# Shaping a minibinder against glutathione-dependent peroxiredoxin

The starting design is a helical minibinder of 77 residues. It sits mainly against loops of glutathione-dependent peroxiredoxin, an enzyme that reduces peroxides. All structures and effects on binding described here are computed, not measured.

Target sequence: MTIKKNDKMPSGSFTVMVDGQPEALQSNDLFKNNTIALFAVPGAFTPGCSKKHLPGYVANINELKSKDIDKIACIAVNDIFVMDAWAKEYGVNNEIIMLADGNCDYTRKLGLENDSSAFGMGYRSKRYALIARNGIIETLLIDNPGDIELSTAESLLSSLES

Starting design: RLSPEEYKDIIAEKVGSEAVARLVMLAAWFIMDSGDKGKDKVLKAARKVLEKHGVSDDATKQVLKVVEGFRKDYVAQ

Co-folded model of the target and the binder:
């Protein structure tokens, strides 16, 4: 069952890197009492993610925060070592929380998994973005396969201006 | 409309290798995910994989038709 607007973000955990050490982050600790912009990618280092999607969020950090977004997070079905390396390569500088969902457990709870086995990538995530306030989804923008359009930082900003 | 796995299975049947079929699918996906959904570049990328793995000219022609079908379904979204 795929999540939708007004659903509660499910409970679960992510792996994050804190001062060079992998740590567990409980989803409630991220979402509770926070307004979160979360975007999801089919995989760290993949072409669209690296050329457009992540750089777009990096470029719009300050504007997103000016629109009452407390934290910006990126989720992918990758281990934390891959996520951390990707963040460093693209200059994230701890301004976007990199959430490793390496076993796809959290992504399956959202119903946003995508079987990428045909490409040798296993189960991955659809490309999407959402805004959650205190864990309740206000905005959910899911891209069609191969598109980087609805889930961009610019698209989220436009949704906040209406 | 066929799923990506179904396209991969058809290619695997034609080339006799799951691994080569996955590489062909990945090559096509890589070009399109880079923002280049044009037929020429996608098929060129698939052809390079097939040639590198010694796929016959006859099987290559058949696989490229399958890859074009995948590309059309992908860009139709």
């Amino acid at each position: 069952m795929t999540i939708k607007k007004n659903d509660k973000m499910p409970s679960g955990s992510f792996t994050v890197m804190v001062d060079g050490q992998p740590e567990a982050l409980q989803s409630n600790d991220l979402f509770k009492n926070n307004t979160i912009a979360l975007f999801a990618v089919p995989g760290a280092f993949t072409p669209g993610c690296s050329k457009k999607h992540l750089p777009g969020y990096v470029a719009n950090i300050n504007e997103l925060k000016s629109k009452d977004i407390d934290k910006i997070a990126c989720i992918a079905v990758n281990d934390i070592f891959v996520m951390d390396a990707w963040a460093k390569e693209y200059g994230v500088n701890n301004e976007i929380i990199m959430l490793a969902d390496g076993n796809c457990d959290y992504t399956r709870k959202l119903g946003l998994e995508n079987d990428s086995s045909a490409f040798g990538m296993g189960y991955r995530s659809k490309r999407y973005a959402l805004i959650a306030r205190n864990g309740i989804i206000e905005t959910l923008l899911i891209d069609n396969p191969g598109d980087i359009e609805l889930s961009t930082a610019e698209s989220l900003l436009s949704s906040l201006e209406s | 409309r066929l799923s990506p796995e179904e396209y991969k299975d058809i290619i695997a049947e034609k080339v006799g290798s799951e691994a080569v079929a996955r590489l062909v699918m990945l090559a096509a996906w890589f070009i399109m995910d880079s923002g280049d959904k044009g037929k020429d570049k996608v098929l060129k990328a698939a052809r390079k994989v097939l040639e590198k793995h010694g796929v016959s000219d006859d099987a290559t022609k058949q696989v490229l038709k399958v890859v074009e079908g995948f590309r059309k379904d992908y860009v139709a979204q």

The binder's Pro4 (helix 1), Met25, Leu26 and Trp29 (helix 2), and Phe70 (helix 4) gather around the target's Phe119. Nearby, the binder's Lys8 rests on target Ala118. Further along, binder Phe30 meets target Pro47, and binder Asp33 hydrogen-bonds to target Gly48 and forms a salt bridge with target Arg127. The binder's Lys37 pairs with target Asp147, while its Tyr74 lies against target Pro145 and Gly146.

Each variant is made from, and compared with, the best design so far. Mutations always refer to the binder.

## 1. Glu5Gln and Arg22Ile

With Glu5Gln in helix 1 and Arg22Ile in helix 2, the design ranks better. Glu5 hydrogen-bonds to the backbone of target Ala118; Gln5 packs there instead and hydrogen-bonds to target Ser117 and the Asp115 backbone. Ile22 gives up arginine's bond to the target's Ser117 backbone and packs on its Phe119.

An amide can both donate and accept hydrogen bonds, and isoleucine suits an aromatic neighbor, so either may help. Both are carried forward, although binder Leu26 and Tyr74 lose contacts.

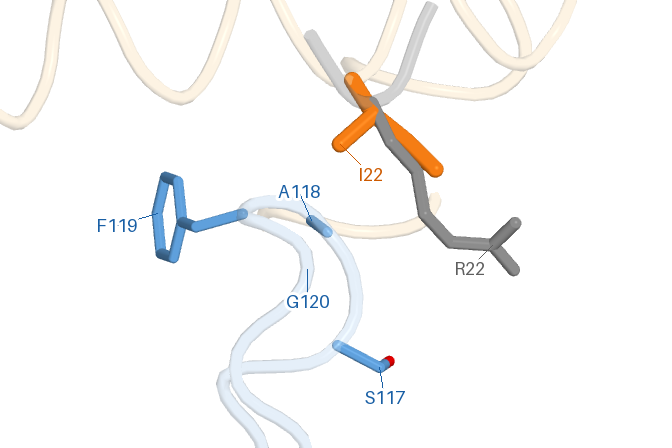
Arg22Ile beside target Ser117 to Gly120, with the old side chain gray, the new one orange and target residues blue. Each close-up shows one of several predicted models, with close polar atoms joined by dashes; some don't hold up in repeat predictions, and the text doesn't count them.

## 2. Ile22Trp and Ser34Phe

Ile22Trp and Ser34Phe, both in helix 2, make the design rank far worse. Ile22 normally packs on target Phe119, and Ser34 grazes target Pro47 and Lys51. The variant has no reliable placement on the target. Either large ring might crowd the interface.

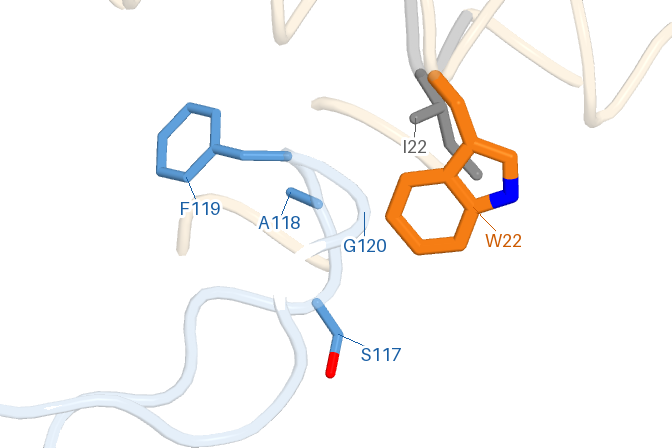
Ile22Trp near target Ser117, Ala118, Phe119 and Gly120.

## 3. Lys8Arg

Lys8Arg in helix 1 is predicted to be harmless, with no real gain. Arginine packs on target Ala118 as lysine does, and both are long, flexible and positive. Lys8 stays.

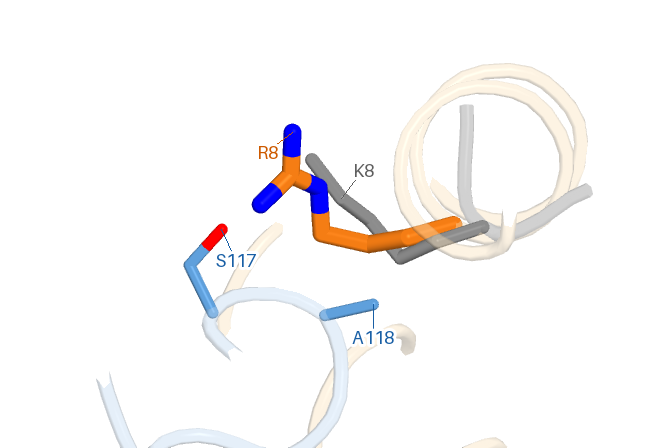
Lys8Arg beside target Ser117 and Ala118.

## 4. Phe70Met

Phe70Met in helix 4 is predicted to weaken binding. Phenylalanine packs against target Phe119, whereas methionine finds no lasting contact. Binder Trp29 also leaves target Thr46, Pro47 and Met121 and meets Pro145 instead. Small gains by binder Gln5 and Leu26 do not compensate. The rigid ring probably both touches the target and supports the packing around Trp29.

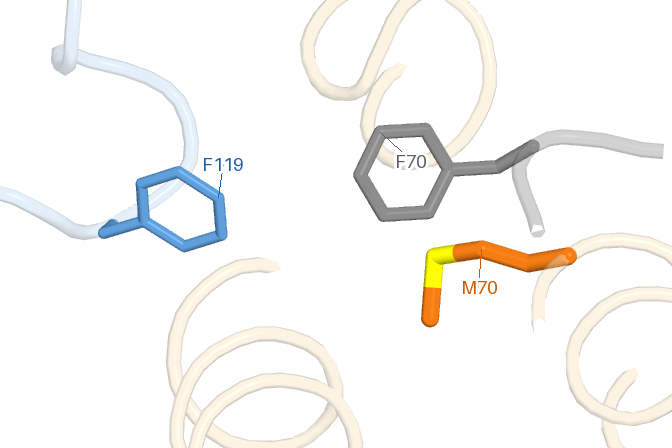
Phe70Met beside target Phe119.

## 5. Pro4Leu and Leu26Asp

When Pro4Leu in helix 1 joins Leu26Asp in helix 2, predicted affinity falls sharply. Pro4 ordinarily packs on target Phe119 and Leu26 just brushes it, but the variant has no dependable pose. A carboxylate in these nonpolar surroundings would be costly to strip of water, though the proline's loss may also matter.

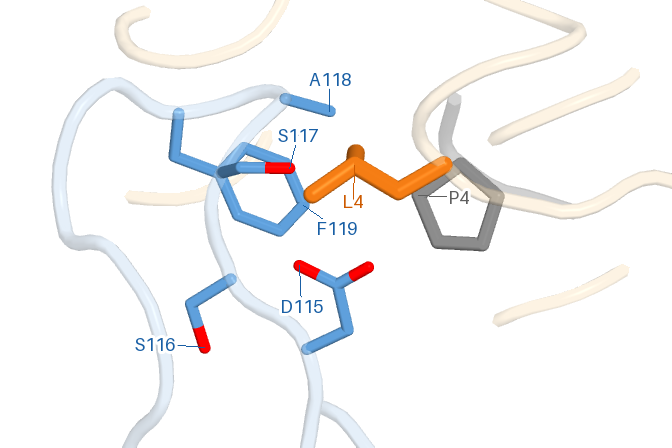
Pro4Leu near target Asp115 to Phe119, with the variant laid onto the earlier design's pose.

## 6. Lys8Pro, Asp33Met and Lys37Arg

The combination of Lys8Pro, Asp33Met and Lys37Arg ranks far lower. The original residues contact target Ala118, Gly48 with Arg127, and Asp147, respectively; the new ones cannot be placed with confidence. Proline may disrupt helix 1, and methionine in helix 2 cannot reproduce aspartate's polar bonds. Arginine preserves the loop's charge, but its individual effect is unknown.

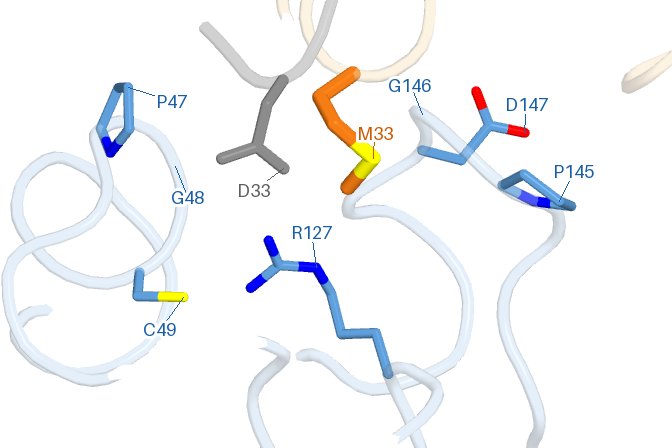
Asp33Met near target Pro47, Gly48, Arg127 and Asp147, with the variant laid onto the earlier design's pose.

## 7. Asp33Lys, Phe70Leu and Tyr74Leu

Asp33Lys, Phe70Leu and Tyr74Leu together are predicted to be very harmful. The binding arrangement becomes uncertain. Lysine puts a positive charge where aspartate faces target Arg127, and the leucines remove helix 4's rings from target Phe119 and Pro145. Repulsion and poorer packing are both plausible causes.

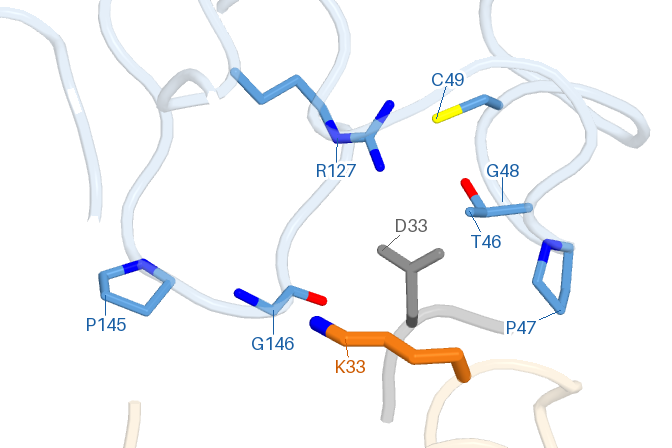
Asp33Lys near target Pro47, Gly48, Arg127 and Pro145.

## 8. Leu23Gln, Gln62Glu and Ala76Arg

With Leu23Gln in helix 2, Gln62Glu in helix 4 and Ala76Arg in the terminal loop, predicted affinity rises. None of these positions holds a steady target contact before or after. Elsewhere, binder Ile22 gains packing on target Ala118, and binder Leu26 returns to target Phe119. The effect may be indirect, and the contacts do not reveal which mutation matters. All three are kept.

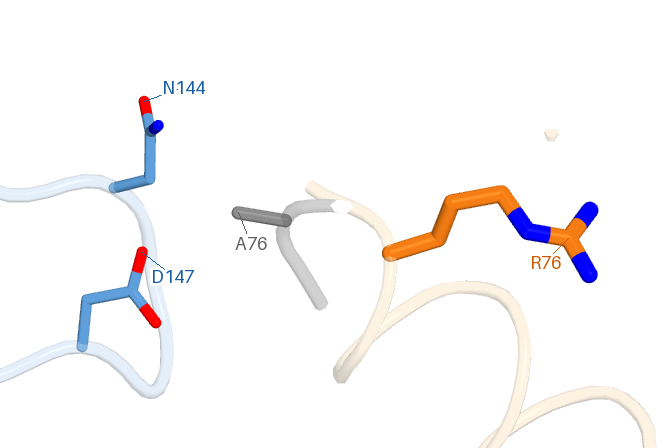
Ala76Arg near target Asn144 and Asp147.

## 9. Lys8His

Lys8His ranks lower. Histidine still touches target Ala118, but binder Gln5 and Ile22 no longer do, and binder Lys37 loses a hydrogen bond to the target's Gly146 backbone. A shorter, stiffer, mostly neutral side chain seems to fit this edge less well than lysine or arginine.

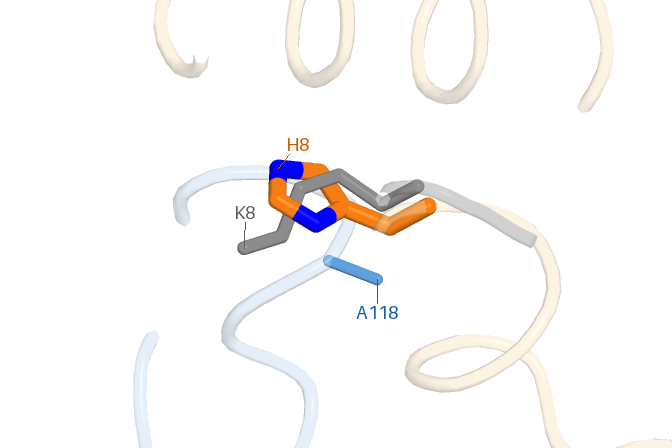
Lys8His beside target Ala118.

## 10. Lys61Glu

Lys61Glu in helix 4 leaves the ranking essentially unchanged. Neither residue has a stable contact with the target, which probably explains why reversing the charge matters so little. The mutation is not kept.

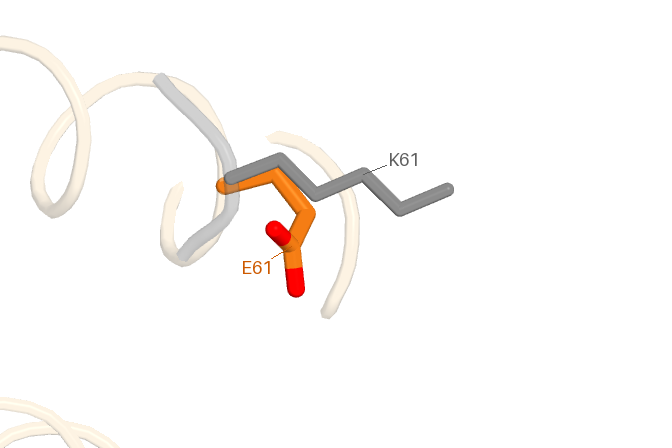
Lys61Glu, with no target residue close enough to be drawn.

## 11. Ile22Phe and Lys37Asp

Pairing Ile22Phe with Lys37Asp is predicted to weaken binding greatly. Phe22 keeps isoleucine's contacts with target Ala118 and Phe119 and adds Gly120, but binder Met25 and Leu26 lose target Phe119, and binder Gln5 loses target Ala118. Asp37 forfeits lysine's bonds to target Gly146 and Asp147.

The ring may displace its neighbors, and the new negative charge may repel target Asp147. This variant cannot separate the two.

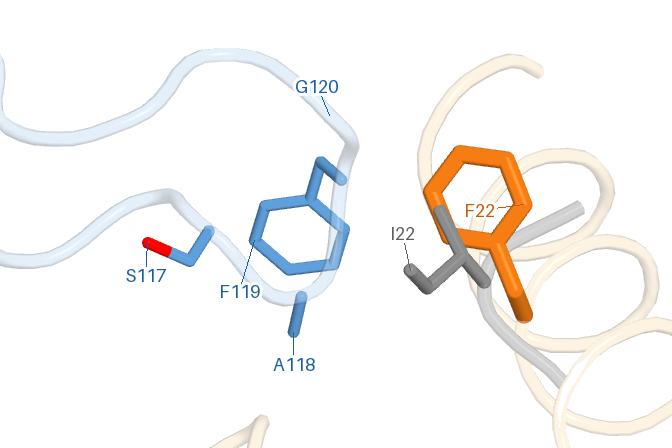
Ile22Phe beside target Ser117, Ala118, Phe119 and Gly120.

## 12. Lys8Phe, Trp29Leu and Asp33Thr

The variant carrying Lys8Phe, Trp29Leu and Asp33Thr ranks far worse. No trustworthy pose emerges. Trp29 in helix 2 normally spans target Thr46, Pro47, Phe119 and Met121, a surface probably too broad for leucine. Threonine also removes the carboxylate beside target Gly48, and phenylalanine replaces a flexible chain beside target Ala118. Any of these could contribute.

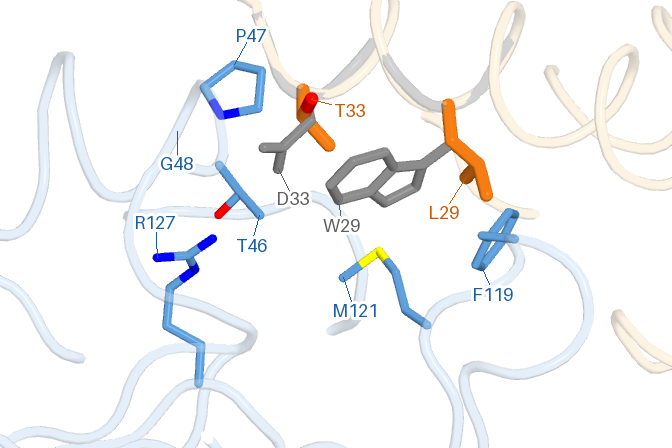
Trp29Leu and Asp33Thr near target Thr46, Pro47, Gly48, Phe119, Met121 and Arg127, with the variant laid onto the earlier design's pose.

## 13. Lys37Gly

Lys37Gly, in the loop after helix 2, is predicted to strengthen binding and is carried forward. Lysine's salt bridge with target Asp147 and hydrogen bond to the Gly146 backbone disappear. Binder Arg76 now bonds to that backbone and packs on target Ile148.

Removing the lysine may make room for arginine or relieve repulsion between them. The lost salt bridge alone is therefore unlikely to explain variant 11.

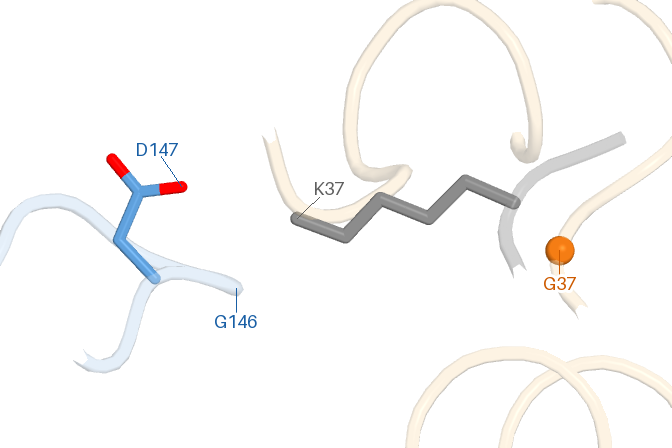
Lys37Gly near target Gly146 and Asp147.

## 14. Pro4Tyr and Arg76Trp

Predicted affinity falls steeply with Pro4Tyr and Arg76Trp. Tyr4 still packs on target Phe119, but neighboring Gln5 loses target Ala118. Trp76 keeps target Ile148 and reaches Lys52, yet lacks arginine's hydrogen bond to the Gly146 backbone. Either the bulk at the start of helix 1 or the missing bond could be responsible.

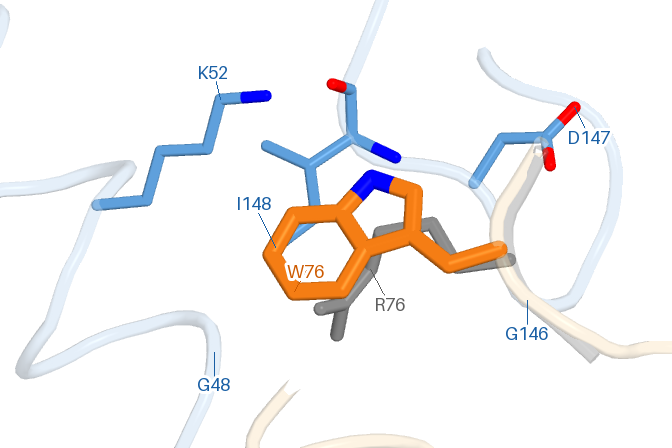
Arg76Trp near target Gly48, Lys52, Gly146, Asp147 and Ile148.

## 15. Ile22Gln and Arg76Ala

Together, Ile22Gln and Arg76Ala rank worse. Gln22 keeps target Phe119 but trades Ala118 for Gly120, while Ala76 touches target Asp147 in place of Gly146 and Ile148. Binder Gln5 loses its hold on target Asp115 and Ala118. Binder Asp33 regains a salt bridge with target Arg127, absent from the best design so far, without rescuing the variant. A polar amide may suit Phe119 less well, but the arginine's loss could suffice.

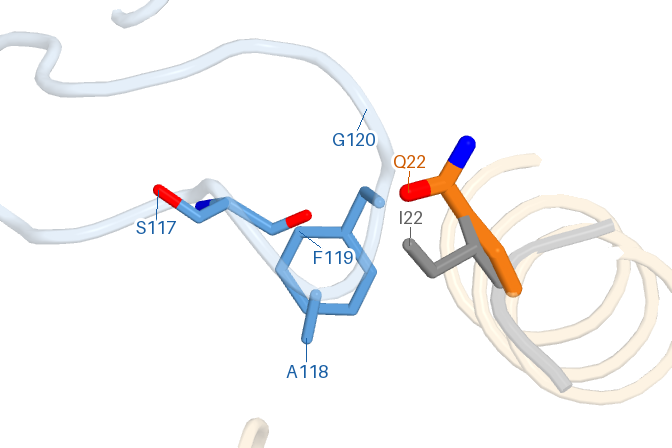
Ile22Gln beside target Ser117, Ala118, Phe119 and Gly120.

## 16. Gln5Phe and Tyr74Leu

Gln5Phe with Tyr74Leu is predicted to be strongly harmful. Phe5 packs on target Asp115 and Ser117 but cannot make glutamine's hydrogen bond to the Asp115 backbone. Binder positions 5, 8 and 22 all lose target Ala118. Leu74 retains tyrosine's contact with target Pro145. The contacts point toward position 5, although leucine's share remains unresolved.

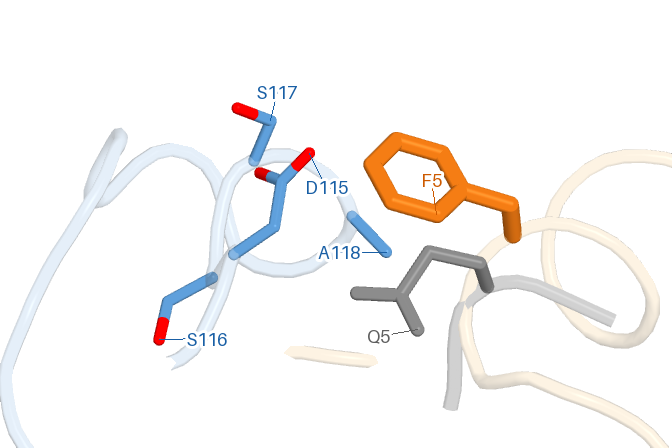
Gln5Phe beside target Asp115, Ser116, Ser117 and Ala118.

## 17. Arg76Ala

On its own, Arg76Ala lowers predicted affinity. Alanine neither bonds to the target's Gly146 backbone nor reaches its Ile148. New contacts from binder Asp33 to target Arg127, and from binder Tyr74 to target Gly146, do not make up the difference. This isolates arginine's value in the current design and leaves the cost of Gln22 in variant 15 uncertain.

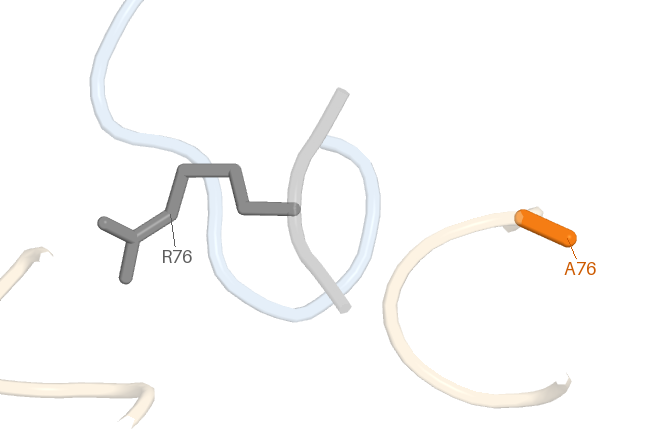
Arg76Ala, with the old binder laid onto the new pose and no target residue close enough to be drawn.

## 18. Lys8Asp

Lys8Asp ranks worse. Aspartate still meets target Ala118, but binder Gln5 loses both its packing there and its bond to the target's Asp115 backbone. As with histidine, a shorter side chain lacking lysine's charge appears to unsettle this edge.

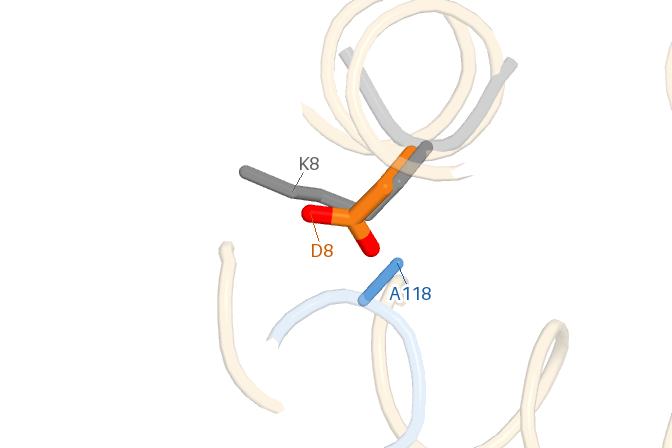
Lys8Asp beside target Ala118.

## What this target wants

The best design overall is variant 13, which ranks far better than the start. It carries Glu5Gln, Arg22Ile, Leu23Gln, Lys37Gly, Gln62Glu and Ala76Arg, and its interface is predicted with confidence.

Final design: RLSPQEYKDIIAEKVGSEAVAIQVMLAAWFIMDSGDGGKDKVLKAARKVLEKHGVSDDATKEVLKVVEGFRKDYVRQ

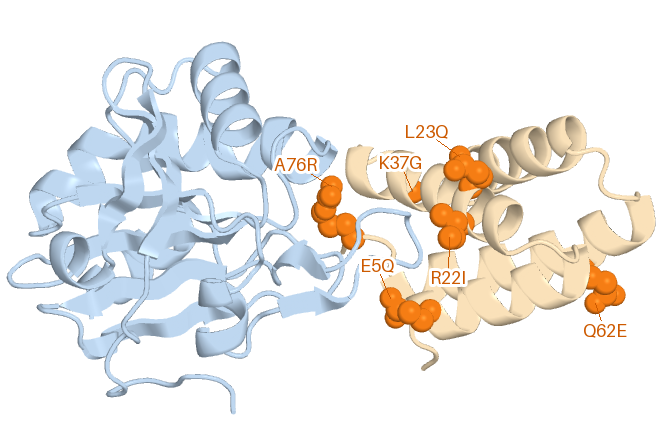
The final complex, with the target pale blue, the binder pale orange and side chains that differ from the start as orange spheres.

The predictions favor a close-fitting nonpolar cluster around the target's Ala118 and Phe119, built from binder Pro4, Ile22, Met25, Trp29 and an aromatic ring at position 70. Binder Trp29 and Phe30 extend this surface to target Pro47, and binder Tyr74 covers target Pro145.

At the edges, they favor side chains that hydrogen-bond to exposed target backbone: binder Gln5 to target Asp115, binder Asp33 to target Gly48, and binder Arg76 to target Gly146. Binder position 8 prefers a long, positive side chain, while glycine at 37 appears to let Arg76 engage. Salt bridges seem less important, since the final design keeps neither of the original ones.

The predictions argue against methionine at binder position 70, histidine or aspartate at 8, and alanine at 76. With less certainty, because these mutations come only in combinations, they also discourage large rings at 4, 5 and 22, negative charge at 26 or 37, and replacing Trp29 or Asp33.